Engineer: The target is the MI domain of Arabidopsis thaliana MA3 domain-containing translation regulatory factor 3: RFKEDIVTIIHEYFNSDDIPELIRSLEDLGAPEYNPIFLKKLITLALDRKNHEKEMASVLLSSLHIEMFTTEDVADGFVMLLESAEDTALDILDASNELALFLARAVIDDVLAPFNLEEISS

The starting antibody Fv is: VH: QVQLVQSGAEVKKPGASVKVSCKAFGYTFTRRVLHWVRQAPGQGLEWVGWIEPERGKTKYAQKFQGRVTMTRDTSISTAYMELSRLRSDDTAVYYCARFFVTNDYGGFDVWGQGTMVTVSS VL: DIQMTQSPSSVSASVGDRVTIACRASQDISDDLNWYQQRPGKAPQLLIYAADTLESGVPSRFSGSGSGTDFTLTINSLQPEDFATYYCQQDGSLPYTFGGGTKLEIK

Backbone model:
């Protein structure tokens, strides 16, 4: 159920570009142990979207890191995403390249520390 | 080894408050949400709320809103639950429990041993 | 709130028997259903998560099934150590809610 609600929240965000409303919706779910799952779903759904929505996903992640997500939530979400990468690559051409770009952007935005990137890559 | 160790049993009078502690061992305390669940004698389990230890954020079941306060001290990896204005129907064993989540969902995988709180006049 | 209804409330069975416990949710929870075992005087222990996935170290005689609103826990070839109370729990929305429990007594 949380996974279904998360997908709905993400689709609404891609349509509305309303970060405060997304944050309110996540707070209403009240399940911060799912924050890594939210990150995984956000990036996965963005892979099927155009560059505008990919940019929206990166901007949202930076806002979530400031407002709600811990550094560990972000690192765990990327670990989960990369552990699923084989399935994602089968479904989406260029998925590996796009995932690498999201990781690099997260480091540039100070959402993911370079130290955490080394842990994720190992 | 992952473990949650709770404070000892308490006997209280109606109207008093109780504060139960839960100390975490064997994992990074700030990485996991801790939940509190209670069980009245001979009864089932009832969710009380959670605390996220890094930022100290909490959420309480509506039934306990206004009477429960959950806190933590990250320097000693310890969470606390304080219940005020105690009534006889608050008599229960209070558990802290860690909720794990993976790609496939999870559950309460680690429980404290429980703390009996008895409220009697 | 999602209400979880367990049946039966208690059952007596012999070692070697097959026991089935039912759990019903008041609304669709997909597979967001966990099962716990609680032995007398002990904290609950996770048996099954995601409706049908055994937690590490849980004997294969335990199995779960169901989706949506109707779920079952089955214990094949009941052992003396299975004497306990069993709870279902939904983790699809807050507040997390538990069934009323099923007490398994060994004849």
């Amino acid at each position: 159920r949380f996974k279904e609600d998360i997908v709905t929240i993400i689709h609404e965000y891609f349509n509305s570009d309303d970060i405060p409303e997304l944050i309110r919706s996540l707070e209403d779910l009240g399940a911060p142990e799912y924050n890594p799952i939210f990150l995984k779903k956000l990036i996965t759904l963005a892979l099927d979207r155009k560059n505008h929505e990919k940019e929206m996903a990166s901007v949202l992640l930076s806002s979530l890191h400031i407002e709600m997500f811990t550094t560990e939530d972000v690192a765990d979400g990327f670990v989960m995403l990369l552990e699923s990468a084989e399935d994602t690559a089968l479904d989406i051409l260029d998925a590996s390249n796009e995932l690498a770009l999201f990781l690099a952007r997260a480091v540039i935005d100070d959402v993911l520390a370079p130290f955490n990137l080394e842990e994720i890559s190992s | 080894q992952v473990q949650l160790v709770q404070s000892g049993a308490e006997v209280k009078k109606p109207g008093a408050s109780v504060k139960v502690s839960c100390k975490a061992f064997g994992y990074t305390f700030t990485r996991r949400v801790l939940h509190w669940v209670r069980q009245a004698p001979g009864q089932g389990l009832e969710w009380v709320g959670w605390i996220e230890p890094e930022r100290g954020k909490t959420k309480y079941a509506q039934k306990f809103q206004g009477r429960v306060t959950m806190t933590r001290d990250t320097s000693i990896s310890t969470a606390y639950m304080e219940l005020s204005r105690l009534r006889s129907d608050d008599t229960a064993v209070y558990y802290c429990a860690r909720f794990f989540v993976t790609n496939d969902y999870g559950g309460f995988d680690v429980w404290g041993q429980g703390t009996m709180v008895t409220v009697s006049s | 709130d999602i209400q979880m209804t367990q049946s039966p409330s208690s059952v007596s069975a012999s070692v070697g028997d097959r026991v089935t416990i039912a759990c019903r949710a008041s609304q669709d929870i997909s597979d967001d259903l966990n099962w716990y075992q609680q032995r007398p005087g002990k904290a609950p222990q996770l048996l099954i998560y995601a409706a049908d996935t055994l937690e590490s170290g849980v004997p294969s005689r335990f199995s779960g099934s169901g989706s949506g609103t109707d779920f079952t826990l089955t214990i094949n070839s009941l052992q003396p150590e299975d004497f306990a109370t069993y709870y279902c729990q939904q983790d699809g929305s807050l507040p997390y809610t538990f069934g009323g429990g099923t007490k398994l007594e060994i004849k």

Analyst: All structures and effects here come from prediction, with nothing measured in a lab.

Engineer: Numbering each chain sequentially, what happens with leucine in place of heavy Arg55, asparagine in place of light Asp91 and alanine in place of light Gly92?

Analyst: Computed binding goes down, so the starting design remains the template. Heavy Arg55 hydrogen-bonds to the backbone of target His65, Met68 and Phe69, which leucine's side chain cannot do. The mutant has no reliable placement, however, so the cause is uncertain.

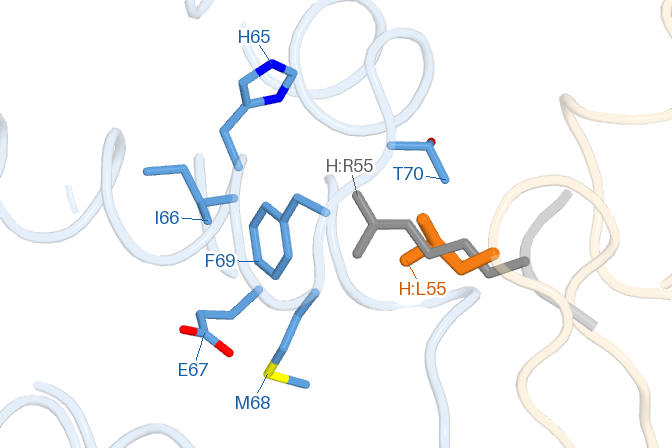
Leucine (orange) in place of heavy Arg55 (gray), beside target His65 through Thr70 (blue). Dashes in these pictures mark polar contacts in a single prediction; some don't hold up in repeat predictions, and the text doesn't count them.

Engineer: What about tyrosine in place of heavy Glu52, with alanine in place of light Gly92?

Analyst: Predicted binding is about the same, and the template stays. Where glutamate only grazes target Thr70, tyrosine rests against target Pro32 and hydrogen-bonds to Asp73. Light Ala92 bonds backbone to backbone with target Phe2, but heavy Arg55 loses target Met68, perhaps offsetting these gains.

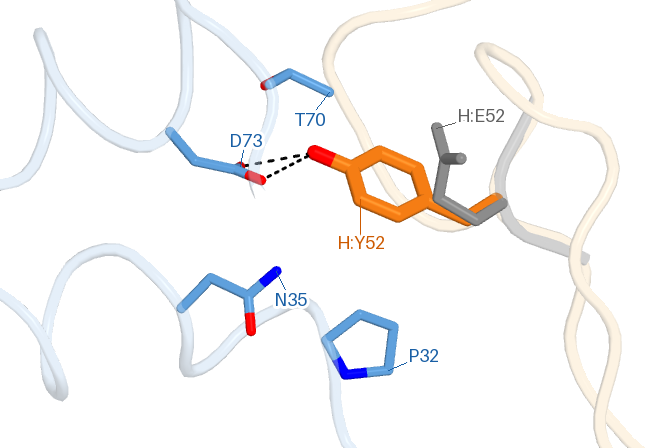
Tyrosine in place of heavy Glu52, near target Pro32, Thr70 and Asp73.

Engineer: Suppose that tyrosine comes with tyrosine in place of heavy Arg32 and asparagine in place of light Asp91?

Analyst: This is predicted to bind more tightly and becomes the template. Heavy Tyr52 again reaches target Pro32 and Asp73. Light Asn91 hydrogen-bonds to target Tyr34, which aspartate hardly reaches; a neutral amide may sit better near acidic target Glu33. Heavy position 32 makes no lasting contact either way, and no mutation earns sole credit.

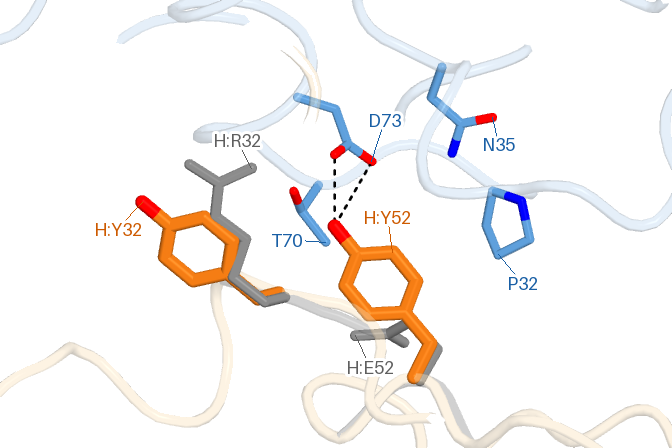
Tyrosines in place of heavy Glu52 and Arg32, with target Pro32, Thr70 and Asp73.

Engineer: How does tryptophan in place of heavy Tyr52 fare, alongside isoleucine in place of light Gly92?

Analyst: The calculation disfavors the pair. Tryptophan still lies against target Pro32 and Thr70 and adds Met68, but drops the Asp73 hydrogen bond. Isoleucine keeps the backbone bond to target Phe2 and touches Arg1. Extra bulk may be a poor trade for tyrosine's hydroxyl.

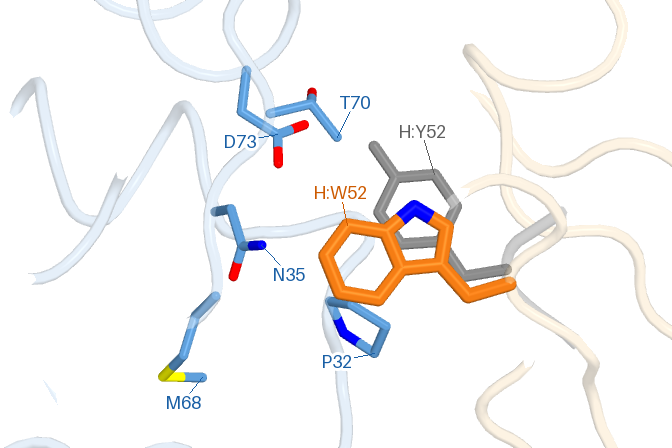
Tryptophan in place of heavy Tyr52, near target Pro32, Met68, Thr70 and Asp73.

Engineer: And aspartate in place of heavy Tyr52, glutamate in place of heavy Asp104 and tyrosine in place of light Ser93?

Analyst: They are expected to hurt. The longer glutamate keeps the salt bridge to target Lys40 and adds Lys41, while light Tyr93 engages target Arg1. But aspartate loses the hold of heavy Tyr52 on target Pro32, Thr70 and Asp73, which plausibly outweighs those additions.

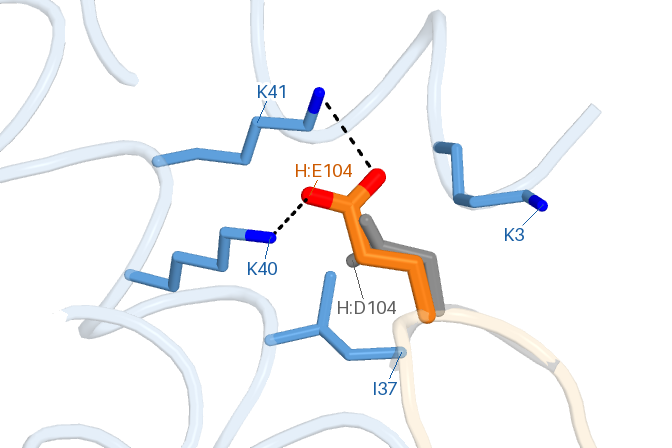
Glutamate in place of heavy Asp104, near target Lys3, Ile37, Lys40 and Lys41.

Engineer: What of aspartate in place of light Gly92 and arginine in place of light Tyr96?

Analyst: That design is predicted to bind more weakly. Arginine turns a hydrogen bond with target Glu33 into a salt bridge but gives up contact with Phe2. Aspartate engages target Arg1, while light Asn91 loses its backbone bond to target Tyr34. Either mutation could be responsible.

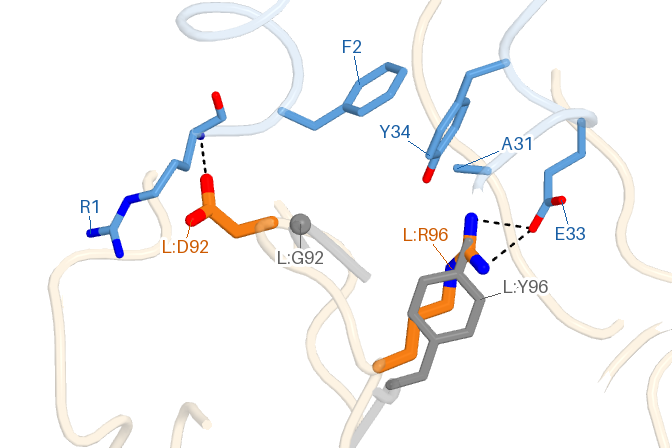
Arginine in place of light Tyr96 and aspartate in place of light Gly92, near target Arg1, Phe2 and Glu33.

Engineer: What does leucine in place of heavy Arg55 do with isoleucine in place of heavy Val101?

Analyst: Computed binding goes up, and both join the template. Leucine exchanges arginine's bonds to the target backbone for packing against target Thr70. The slightly larger isoleucine keeps target Glu33 and Ile37 and adds Tyr34. Closer nonpolar packing may explain the gain, and the first trial's loss evidently doesn't rule out this leucine.

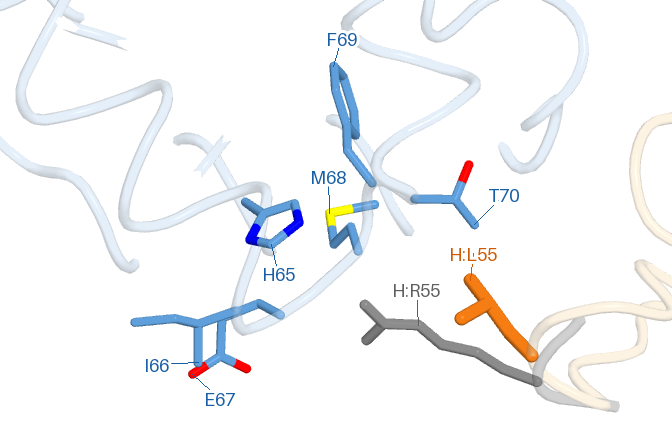
Leucine in place of heavy Arg55, beside target Met68, Phe69 and Thr70.

Engineer: How about serine in place of heavy Tyr52 and alanine in place of light Asn91?

Analyst: The pair is predicted to bind far worse. Little serine retains none of tyrosine's contacts with target Pro32, Thr70 and Asp73. Alanine keeps the backbone bond to target Tyr34 but lacks the amide for the side-chain bond. Both losses probably matter.

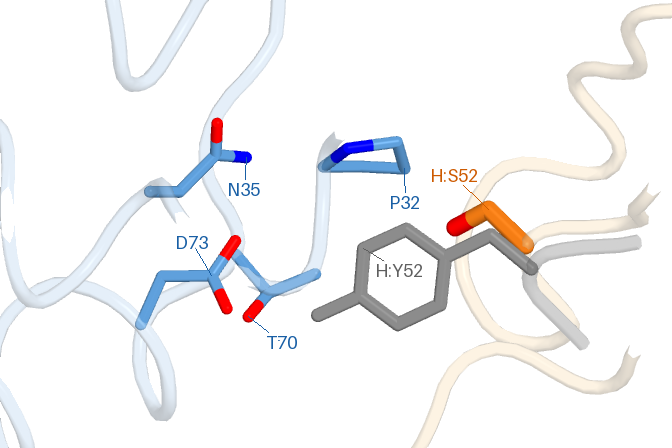
Serine in place of heavy Tyr52, near target Pro32, Thr70 and Asp73.

Engineer: And alanine in place of light Gly92, alone?

Analyst: Computed binding hardly moves, so the template keeps glycine. Both residues make the same backbone bond to target Phe2, and the methyl seems merely tolerated.

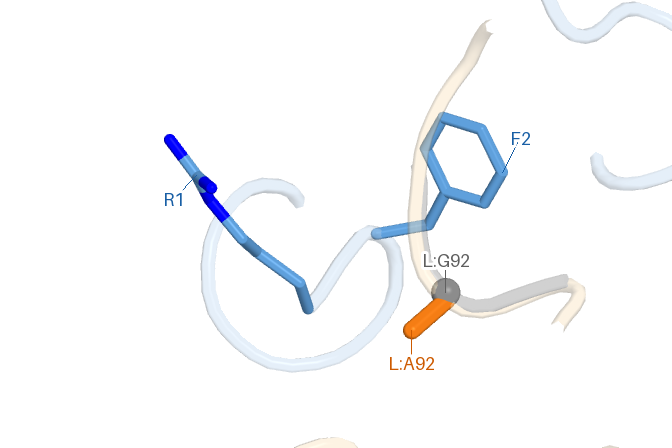
Alanine in place of light Gly92, beside target Arg1 and Phe2.

Engineer: What follows from tyrosine in place of heavy His35, histidine in place of heavy Ile101 and glutamate in place of light Asp28?

Analyst: The calculation strongly disfavors them and yields no dependable complex. In the template, heavy His35 hydrogen-bonds to target Glu33, heavy Ile101 sits against target Glu33, Tyr34 and Ile37, and light Asp28 only brushes target Arg1. That makes the heavy mutations the likelier causes.

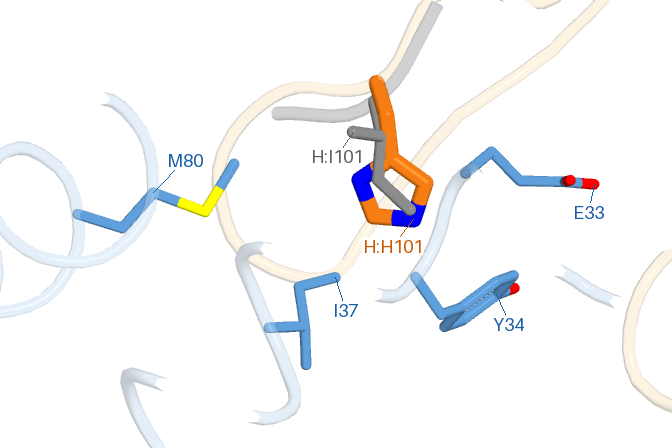
Histidine in place of heavy Ile101, with target Glu33, Tyr34 and Ile37.

Engineer: What about leucine in place of heavy Phe29, alanine in place of light Gly92 and arginine in place of light Tyr96?

Analyst: They are expected to help slightly, and all enter the template. Arginine again forms a salt bridge with target Glu33, while alanine touches target Arg1 and keeps the Phe2 bond. Neither residue at heavy position 29 steadily contacts the target. Arginine may pair better with alanine than with the earlier aspartate, but other positions differ too.

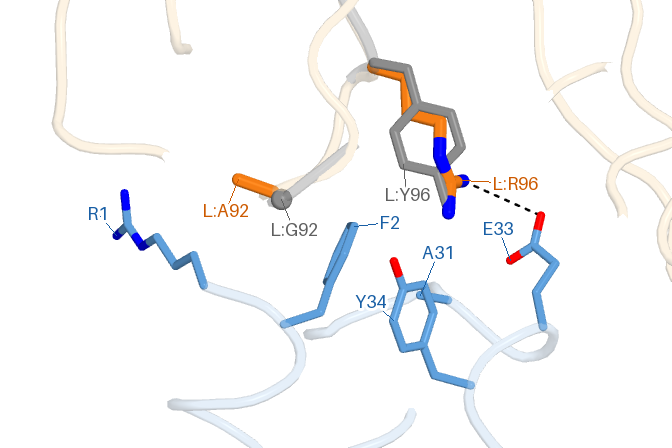
Arginine in place of light Tyr96 and alanine in place of light Gly92, near target Arg1, Phe2 and Glu33.

Engineer: And arginine in place of heavy Phe100?

Analyst: It is predicted to bind better and is carried forward. Neither side chain has a persistent target contact, so the contacts don't explain this gain.

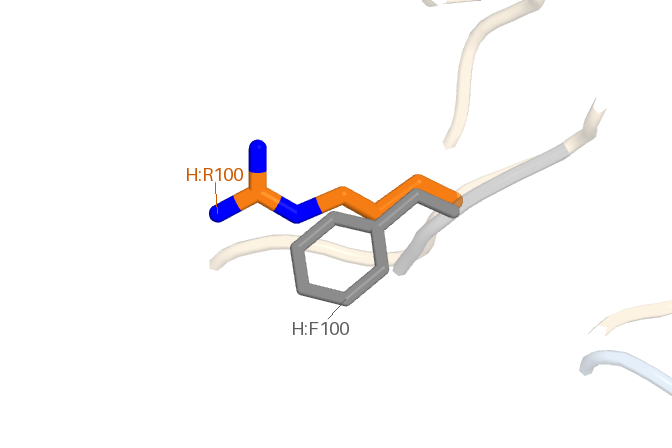
Arginine in place of heavy Phe100, with no target residue close enough to show.

Engineer: How do proline in place of light Ala92 and arginine in place of light Ser93 fare?

Analyst: Computed binding falls sharply. Arginine gains a salt bridge to target Asp5, and proline still touches target Arg1, but the backbone bond to target Phe2 disappears.

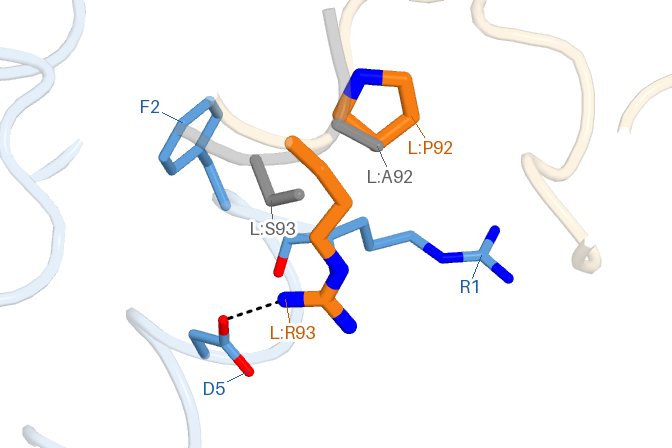
Proline in place of light Ala92 and arginine in place of light Ser93, near target Arg1, Phe2 and Asp5.

Engineer: What does that proline do by itself?

Analyst: It too is predicted to bind much more weakly, so proline alone suffices. The bond to target Phe2 is again missing. Proline has no backbone NH and restricts loop shape, and either feature could break the pairing.

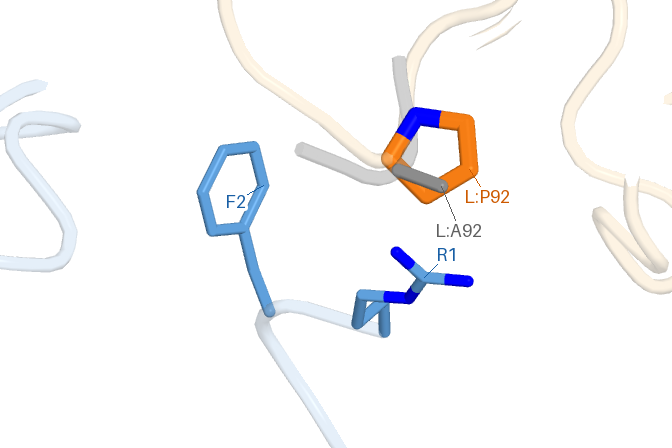
Proline in place of light Ala92, beside target Arg1 and Phe2.

Engineer: Suppose glutamate in place of heavy Tyr32 accompanies both light mutations, Pro92 and Arg93?

Analyst: This is also heavily disfavored by the calculation. Heavy position 32 still has no stable target contact, and the bridge from light Arg93 to target Asp5 again appears unable to replace the Phe2 bond.

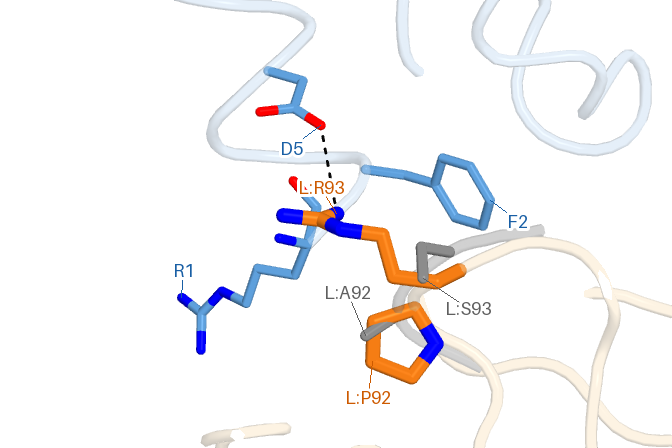
Proline in place of light Ala92 and arginine in place of light Ser93, with target Arg1, Phe2 and Asp5.

Engineer: What about lysine in place of heavy Arg31?

Analyst: Predicted binding is essentially unchanged, and arginine stays. The salt bridge moves from target Asp76 to Glu72, suggesting that this acidic patch accepts either positive side chain.

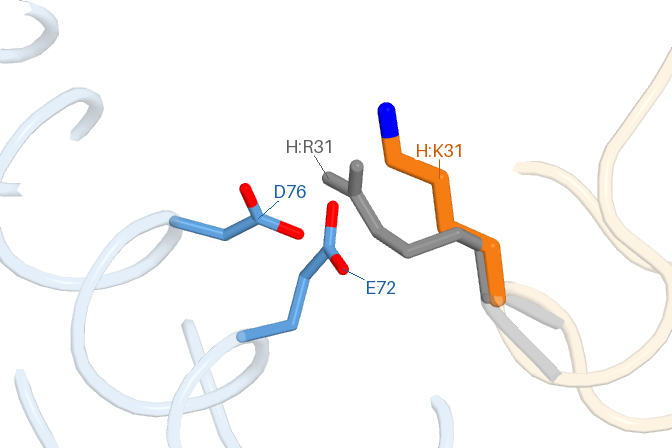
Lysine in place of heavy Arg31, near target Glu72 and Asp76.

Engineer: And asparagine in place of heavy His35, tyrosine in place of heavy Asp104 and valine in place of light Ser93?

Analyst: Together they are expected to hurt. Asparagine loses histidine's hydrogen bond to target Glu33. Tyrosine covers more surface, including target Met80, but reduces the Lys40 salt bridge to a hydrogen bond, while valine touches target Arg1. The added packing apparently doesn't repay the polar losses.

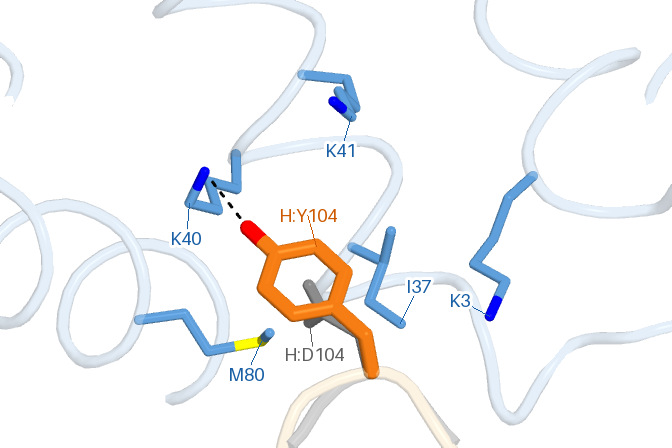
Tyrosine in place of heavy Asp104, near target Lys3, Ile37, Lys40 and Met80.

Engineer: Which design comes out best overall?

Analyst: The template carrying heavy Leu29, Tyr32, Tyr52, Leu55, Arg100 and Ile101 with light Asn91, Ala92 and Arg96. It is predicted to bind far better than the start, with a confidently modelled interface: VH: QVQLVQSGAEVKKPGASVKVSCKAFGYTLTRYVLHWVRQAPGQGLEWVGWIYPELGKTKYAQKFQGRVTMTRDTSISTAYMELSRLRSDDTAVYYCARFRITNDYGGFDVWGQGTMVTVSS VL: DIQMTQSPSSVSASVGDRVTIACRASQDISDDLNWYQQRPGKAPQLLIYAADTLESGVPSRFSGSGSGTDFTLTINSLQPEDFATYYCQQNASLPRTFGGGTKLEIK

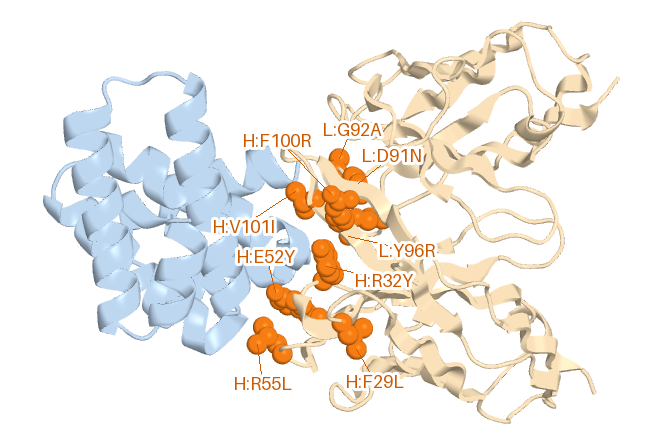
The final complex, with the target pale blue, the antibody pale orange and mutated side chains as orange spheres.

Engineer: What does this target want from a binder?

Analyst: The predictions favor tyrosine at heavy 52, its ring against target Pro32 and its hydroxyl by Thr70 and Asp73. Around target Glu33 and Tyr34, they favor hydrogen bonding from heavy His35 and light Asn91, nonpolar heavy Ile101, and tyrosine or, depending on context, arginine at light 96. The best designs also set heavy Leu55 against target Thr70, a positive heavy 31 by target Glu72 and Asp76, and acidic heavy Asp104 by target Lys40. Light 92 does best as glycine or alanine, its backbone paired with target Phe2.

Proline there is the clearest thing to avoid. Replacing heavy Tyr52 or His35, or trading polar bonds for bulk, also looks unfavorable, though that evidence comes from combined mutations.